Reading nanobody mutations against an archaeal ParE toxin

The site on this target, the ParE toxin of an archaeal type II parDE toxin-antitoxin system, poses a mixed chemical problem. Nonpolar side chains from helices and a strand lie among lysines and a glutamate, so a binder must cover greasy surface while accommodating charges of both signs. All structures and binding effects here come from computation, not measurement.

Target sequence: MTYKAFFTPTFEKQLKQAKKKDKTLSDRLKKSIKKVCENHEAGKPLKHDLKGTRRIHLNPFVLVYSIEGETVAFHYYEHHDKAY

Starting nanobody: QVQLVESGGGLVQAGGSLRLACIASGRPVSEFMMAWFRQAPGKEREFVAAIDRFTIMTYYGESVKGRFTISRDNAKNTVYLQMNRLKPEDTAVYFCAALDRDSIYYERPGIWHFWGQGTQVTVSS

The predicted pose of the binder on its target:
Amino acid sequence: MTYKAFFTPTFEKQLKQAKKKDKTLSDRLKKSIKKVCENHEAGKPLKHDLKGTRRIHLNPFVLVYSIEGETVAFHYYEHHDKAY
Amino acid sequence: QVQLVESGGGLVQAGGSLRLACIASGRPVSEFMMAWFRQAPGKEREFVAAIDRFTIMTYYGESVKGRFTISRDNAKNTVYLQMNRLKPEDTAVYFCAALDRDSIYYERPGIWHFWGQGTQVTVSS
Repeated sequence: MTYKAFFTPTFEKQLKQAKKKDKTLSDRLKKSIKKVCENHEAGKPLKHDLKGTRRIHLNPFVLVYSIEGETVAFHYYEHHDKAY
Repeated sequence: QVQLVESGGGLVQAGGSLRLACIASGRPVSEFMMAWFRQAPGKEREFVAAIDRFTIMTYYGESVKGRFTISRDNAKNTVYLQMNRLKPEDTAVYFCAALDRDSIYYERPGIWHFWGQGTQVTVSS
């Protein structure tokens, strides 16, 4: 069962920039997005996150998303130092 | 304005394979969420497969999951539908569709802005 992906406007801009300027990051982002959405137990393995918001580490970045029903909303990624 | 032309349809025996192509012109296919729909005689258009604008997520109708694969080649401005282990119930006219944004309502024919004219696929017993 595949969850539906929704990319926020902020995240779409980031995907376009990554594709243009950092192919390695772009490929890592694609892989993580697919993993989250194609995992039949996406909600169960991702239970450790804050109240509806979830994070995946893509050192040195963190990808932030949320799950609502059968949809995963990808919000943004940022350098984990900035989260500090 | 984007124009979509499907090709690759034909007659094939059950268990066989076909590869459909949807060639876009006018605008880059990379600007669009792309989908395949099909319509058998006397039936409503049925969602088959979709691929998002970023070529990250693919989606499939339950009846084709595991047998069909949608893909995109931005360099050739083309979207493909690989159809394996074909069954007589796959017989239909197959349509390519485009939407200039991603949508979680991709299974609904009514949201799609651009359509090809269709290609006939006939699967015999």

Residues are numbered sequentially along each chain, with no antibody numbering scheme. The starting model meets the target through two binder loops, CDR2 and CDR3. Each design adds one mutation to the best design so far and is compared with it, beginning with the starting nanobody.

If you tried Phe54Ser in the binder's CDR2, what outcome would you anticipate for predicted binding?

Result: A predicted decline. Phe54 rests against the target's Phe7, Glu12, Leu15 and Lys16, whereas the serine variant cannot be placed reliably on the target. A small polar side chain probably leaves uncovered the nonpolar surface that the ring fills.

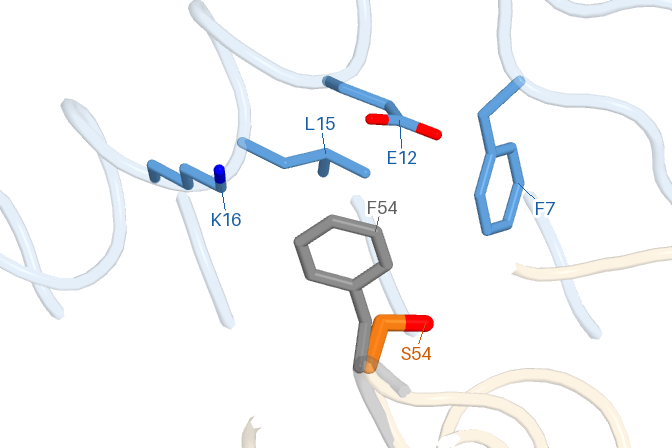
Phe54Ser, laid onto the earlier design's pose, with the old side chain gray, the new one orange and target residues Phe7, Glu12, Leu15 and Lys16 blue. Only one of the repeated predictions is pictured each time, with dashes for its possible hydrogen bonds; the text counts only contacts that most of the models share.

How would modelled binding shift if the binder took on Tyr59His in CDR2?

Result: It would likely weaken. Tyr59 lies against the target's Lys4 and hydrogen-bonds to the backbone of its Ala5, on a strand. With histidine, the binding arrangement becomes uncertain. The shorter side chain may be unable to supply both packing and hydrogen bond.

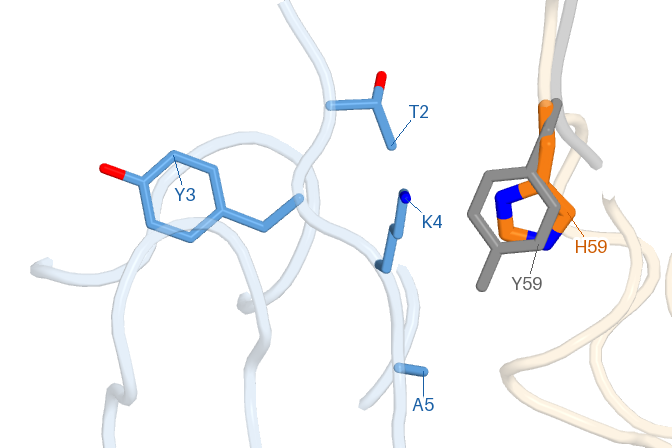
Tyr59His beside target residues Thr2, Tyr3, Lys4 and Ala5.

Does the CDR3 variant Ile104Asn represent an improvement in predicted binding?

Result: No, a predicted regression. Ile104 makes a backbone hydrogen bond to the target's Lys4 and also packs against it. The variant yields no trustworthy complex. Asparagine has the same backbone groups, so the likelier loss is nonpolar contact with the lysine's hydrocarbon stem.

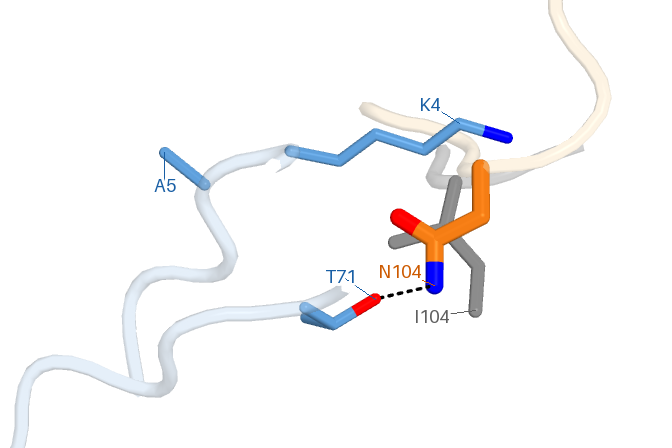
Ile104Asn with target residues Lys4, Ala5 and Thr71.

Is binding predicted to be tighter or looser after Ile56Leu in CDR2?

Result: Looser, in the model. Ile56 nestles among the target's Phe7, Leu15, Lys30 and Ile33, and the leucine variant has no dependable placement. The two side chains are equal in size and similarly greasy but branch at different carbons, which suggests that shape matters here.

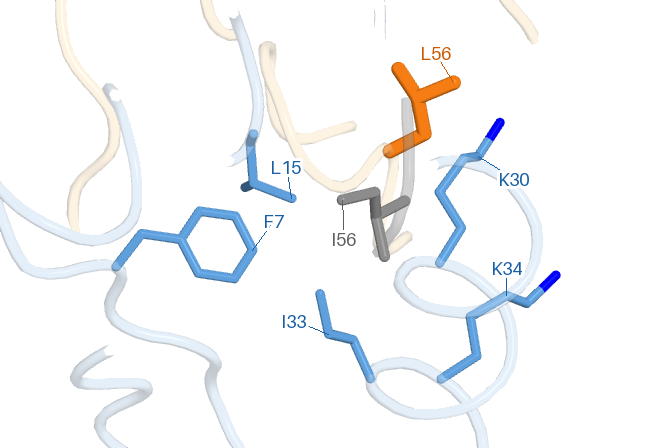
Ile56Leu, laid onto the earlier design's pose, among target residues Phe7, Leu15, Lys30, Ile33 and Lys34.

Is computed binding worse or better with Asp52Arg in CDR2?

Result: Predicted to be worse. Asp52 only grazes the target's Phe7, yet with arginine it is unclear how the binder sits. So slight a contact does not explain the outcome, although added bulk and reversed charge could disturb the loop.

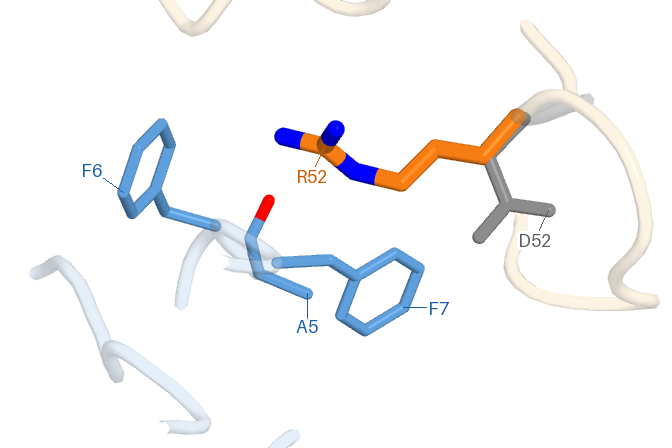
Asp52Arg, laid onto the earlier design's pose, near target residues Ala5, Phe6 and Phe7.

Gain, loss or no change in predicted binding from Ile56Glu in CDR2?

Result: A predicted loss. Isoleucine's fit against the target's Phe7, Leu15, Lys30 and Ile33 gives way to an uncertain complex. Target lysines are nearby, but any attraction probably cannot repay the cost of stripping water from a carboxylate in this largely nonpolar patch.

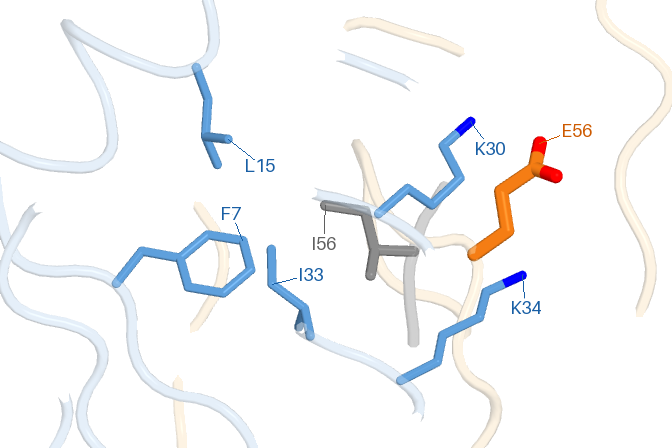
Ile56Glu among target residues Phe7, Leu15, Lys30, Ile33 and Lys34.

What would you anticipate for modelled binding if you tried Phe54Tyr in CDR2?

Result: A decline is predicted. Tyrosine keeps the ring that meets the target's Phe7, Glu12, Leu15 and Lys16, but the variant finds no convincing position. Its hydroxyl may lack room or a partner. Taken with serine, this suggests a preference for a plain nonpolar ring.

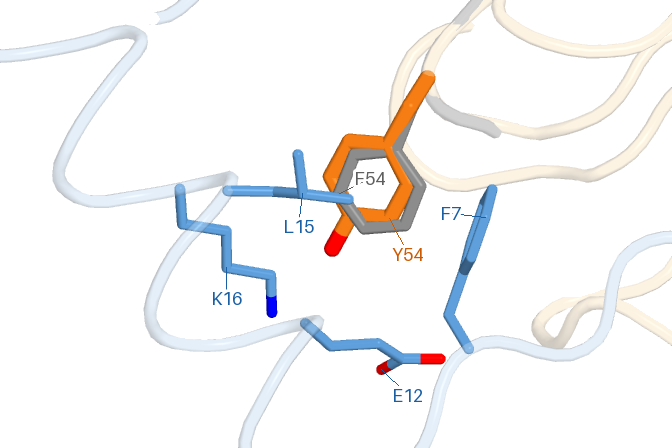
Tyr in place of Phe54, laid onto the earlier design's pose, with target residues Phe7, Glu12, Leu15 and Lys16.

How would predicted binding shift with Tyr59Arg in CDR2?

Result: It is expected to weaken. Tyrosine's contacts with the target's Lys4 and Ala5 backbone are replaced by no arrangement that can be trusted. Arginine can donate hydrogen bonds but brings positive charge toward the lysine. Like histidine, it probably fails to reproduce tyrosine's geometry.

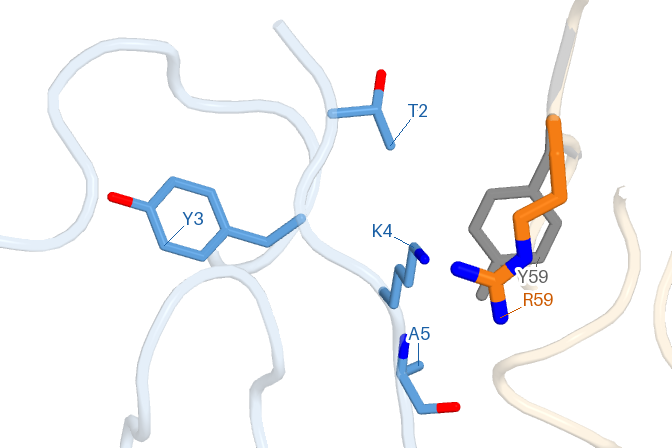
Tyr59Arg beside target residues Thr2, Tyr3, Lys4 and Ala5.

Does the CDR2 variant Asp52Ser improve computed binding?

Result: No, it is a predicted regression. Aspartate merely brushes the target's Phe7, but the serine variant's placement is also unreliable. Since large and small replacements both fare worse, Asp52 may help hold the loop's shape, though its target contacts cannot show this.

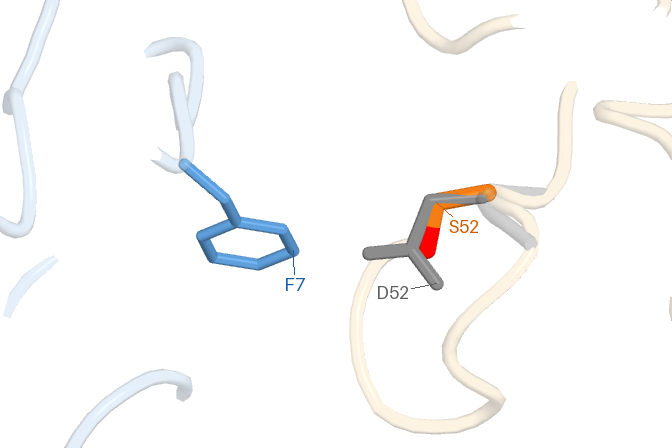
Asp52Ser, laid onto the earlier design's pose, near target residue Phe7.

Tighter or looser modelled binding after Asp102Asn in CDR3?

Result: Predicted to be far tighter. Asp102 holds a negative charge close to the target's Glu12, also negative. Asparagine is nearly the same shape but neutral, and makes only glancing contact with Phe7 and Glu12 of the target. The benefit probably comes from relieving repulsion. Asp102Asn is carried forward in the new best design so far.

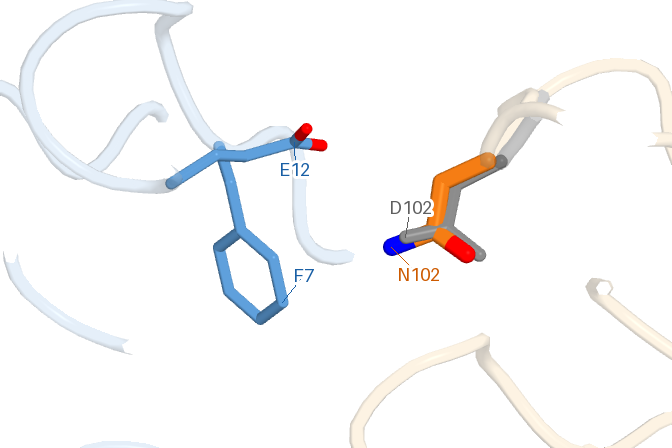
Asp102Asn near target residues Phe7 and Glu12.

Is predicted binding worse or better with Tyr105Lys in CDR3?

Result: Neither; the prediction is about unchanged. Neither tyrosine nor lysine keeps up contact with the target here, which may be why exchanging a ring for a positive charge matters so little. Tyr105 stays.

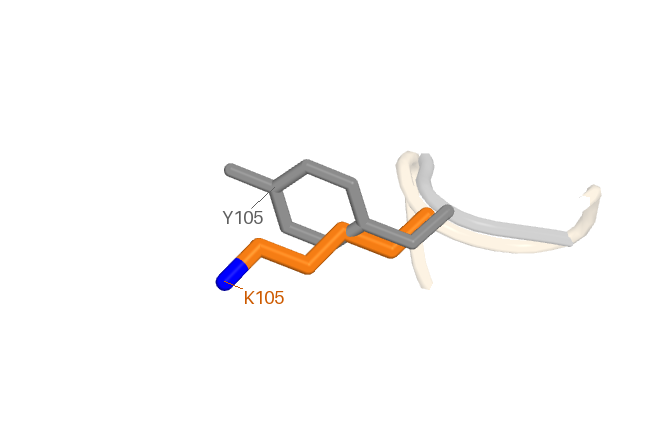
Tyr105Lys, with no target residue close enough to be drawn.

Gain, loss or no change in computed binding from Gly110Ser in CDR3?

Result: Essentially no predicted change. This position has no lasting target contact before or after. Serine restricts the backbone more than glycine does, but the loop appears to tolerate it. Gly110 stays.

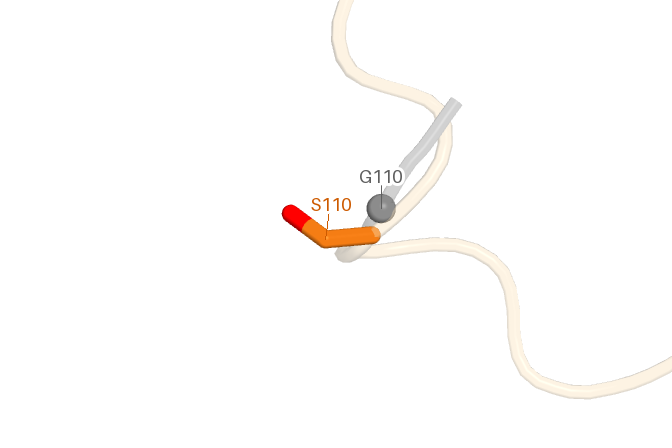
Gly110Ser, with no target residue near enough to show.

If you tried Tyr106Phe in CDR3, what would you anticipate for predicted binding?

Result: A predicted improvement. Both rings lie against the target's Lys4, so the hydroxyl is not needed for that contact. In the variant, the binder's neighboring Glu107 also gains a salt bridge to Lys4. Losing the hydroxyl may let the loop settle so that these charges pair. Tyr106Phe joins Asp102Asn in the best design so far.

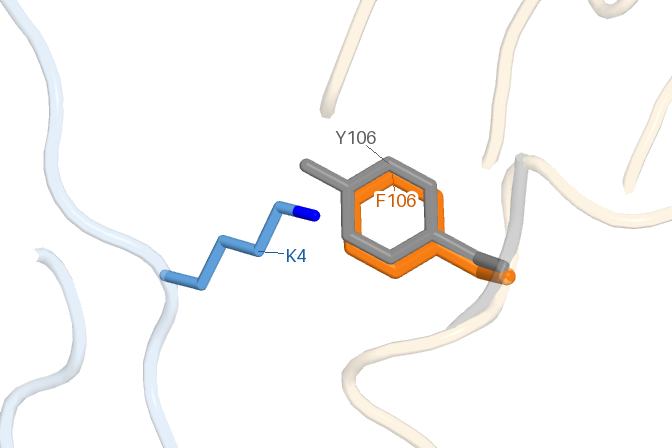
Tyr106Phe beside target residue Lys4.

How would modelled binding shift if the binder took on Ile56Asp in CDR2?

Result: It is predicted to weaken greatly. Where isoleucine meets the target's Phe7, Leu15, Lys30 and Ile33, aspartate only skims its Lys34. The binder's Met57 also loses its packing against target Ile33, while the binder's Thr55 comes to rest on target Lys30. A short, charged side chain apparently cannot anchor the loop in this patch.

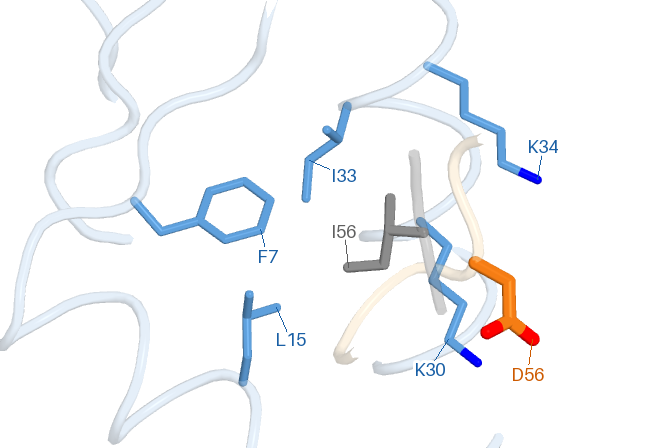
Ile56Asp with target residues Phe7, Leu15, Lys30, Ile33 and Lys34.

Does the CDR3 variant Asp100Glu represent an improvement in predicted binding?

Result: No; modelled binding is neither better nor worse. The mutation keeps the charge and lengthens the side chain by one carbon. Neither residue engages the target consistently, so the extra reach seems to offer nothing. Asp100 stays.

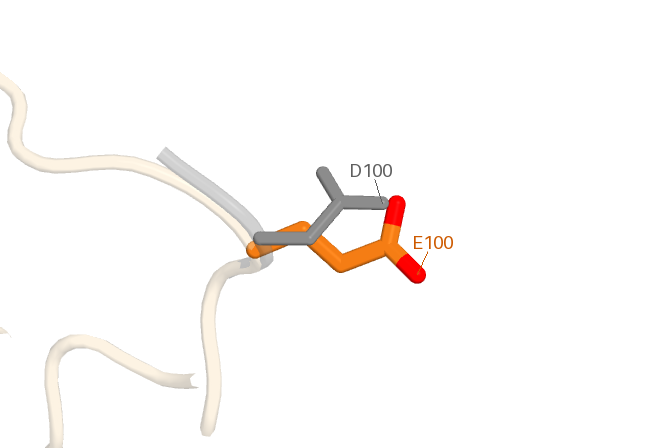
Asp100Glu, with no target residue within drawing range.

Tighter or looser computed binding after Arg53His in CDR2?

Result: Looser, by prediction. Arg53 forms a salt bridge with the target's Glu12, though it also lies near the like-charged Lys16. Histidine, shorter and mostly neutral, hardly reaches Glu12, and the binder's Ile56 loses its packing against target Leu15. The salt bridge seems to outweigh the nearby repulsion and may steady the loop. Arg53 stays.

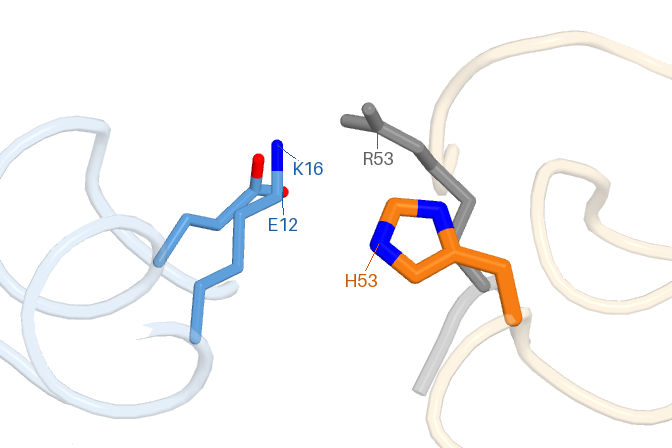
Arg53His near target residues Glu12 and Lys16.

Is modelled binding worse or better with Thr55Asp in CDR2?

Result: Predicted to be better. In the best design so far, Thr55 makes a backbone hydrogen bond to the target's Lys30, whereas aspartate holds no persistent target contact. The contacts therefore do not explain the gain. Longer-range attraction to the target's lysines or a more favorable loop shape is possible. Thr55Asp is carried forward.

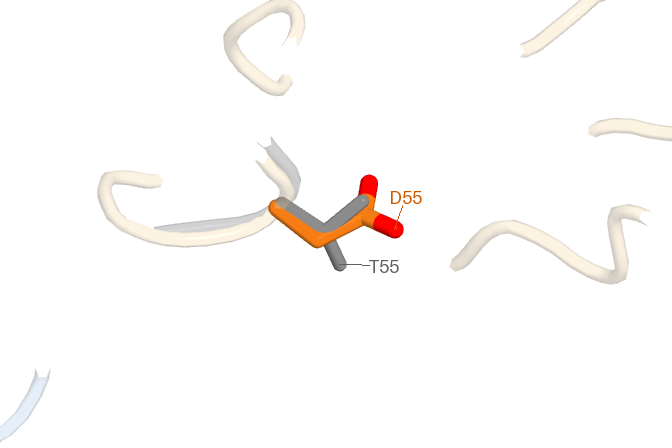
Thr55Asp, with no target residue close enough to appear.

The best design overall is Thr55Asp+Asp102Asn+Tyr106Phe. It is predicted to bind far better than the starting nanobody, and its interface is modelled with confidence.

Final nanobody: QVQLVESGGGLVQAGGSLRLACIASGRPVSEFMMAWFRQAPGKEREFVAAIDRFDIMTYYGESVKGRFTISRDNAKNTVYLQMNRLKPEDTAVYFCAALDRNSIYFERPGIWHFWGQGTQVTVSS

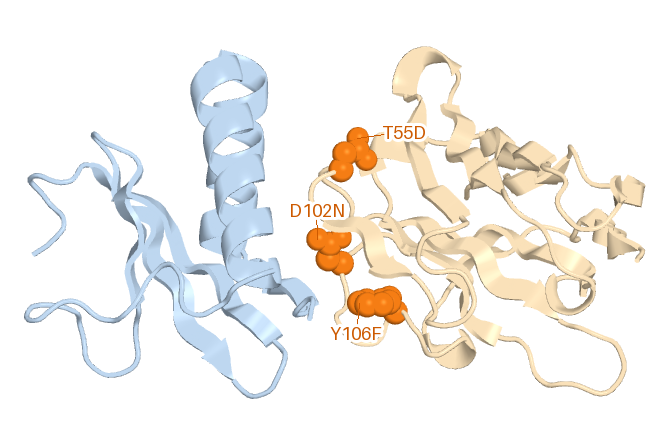
The whole final complex, with the target pale blue, the binder pale orange and the side chains that differ from the start as orange spheres.

What does this target want from a binder? The predictions favor a closely fitted nonpolar core in CDR2: a plain aromatic ring at 54 and isoleucine at 56, both against the target's Phe7 and Leu15. Met57, which was never varied, extends this core over the target's Ile33, Lys34 and Cys37.

Along the target's strand, they favor tyrosine at binder position 59 for its hydrogen bond to the Ala5 backbone. The target's Lys4 is best treated as both a greasy stem and a charge: the binder's Tyr59, Ile104 and Phe106 lie against it, while Glu107 pairs with its tip. In the final model, Ile104 also meets the target's Phe6.

Near the target's Glu12, the predictions favor a long positive side chain at binder position 53 and a neutral one at 102. They also favor aspartate at 52 and 55, for reasons the contacts leave open, and are indifferent to the mutations tried at 100, 105 and 110. They argue against negative charge beside Glu12, against polar or charged replacements at 54, 56 and 104, and against assuming that a near match, such as leucine for Ile56 or tyrosine for Phe54, will fit the core.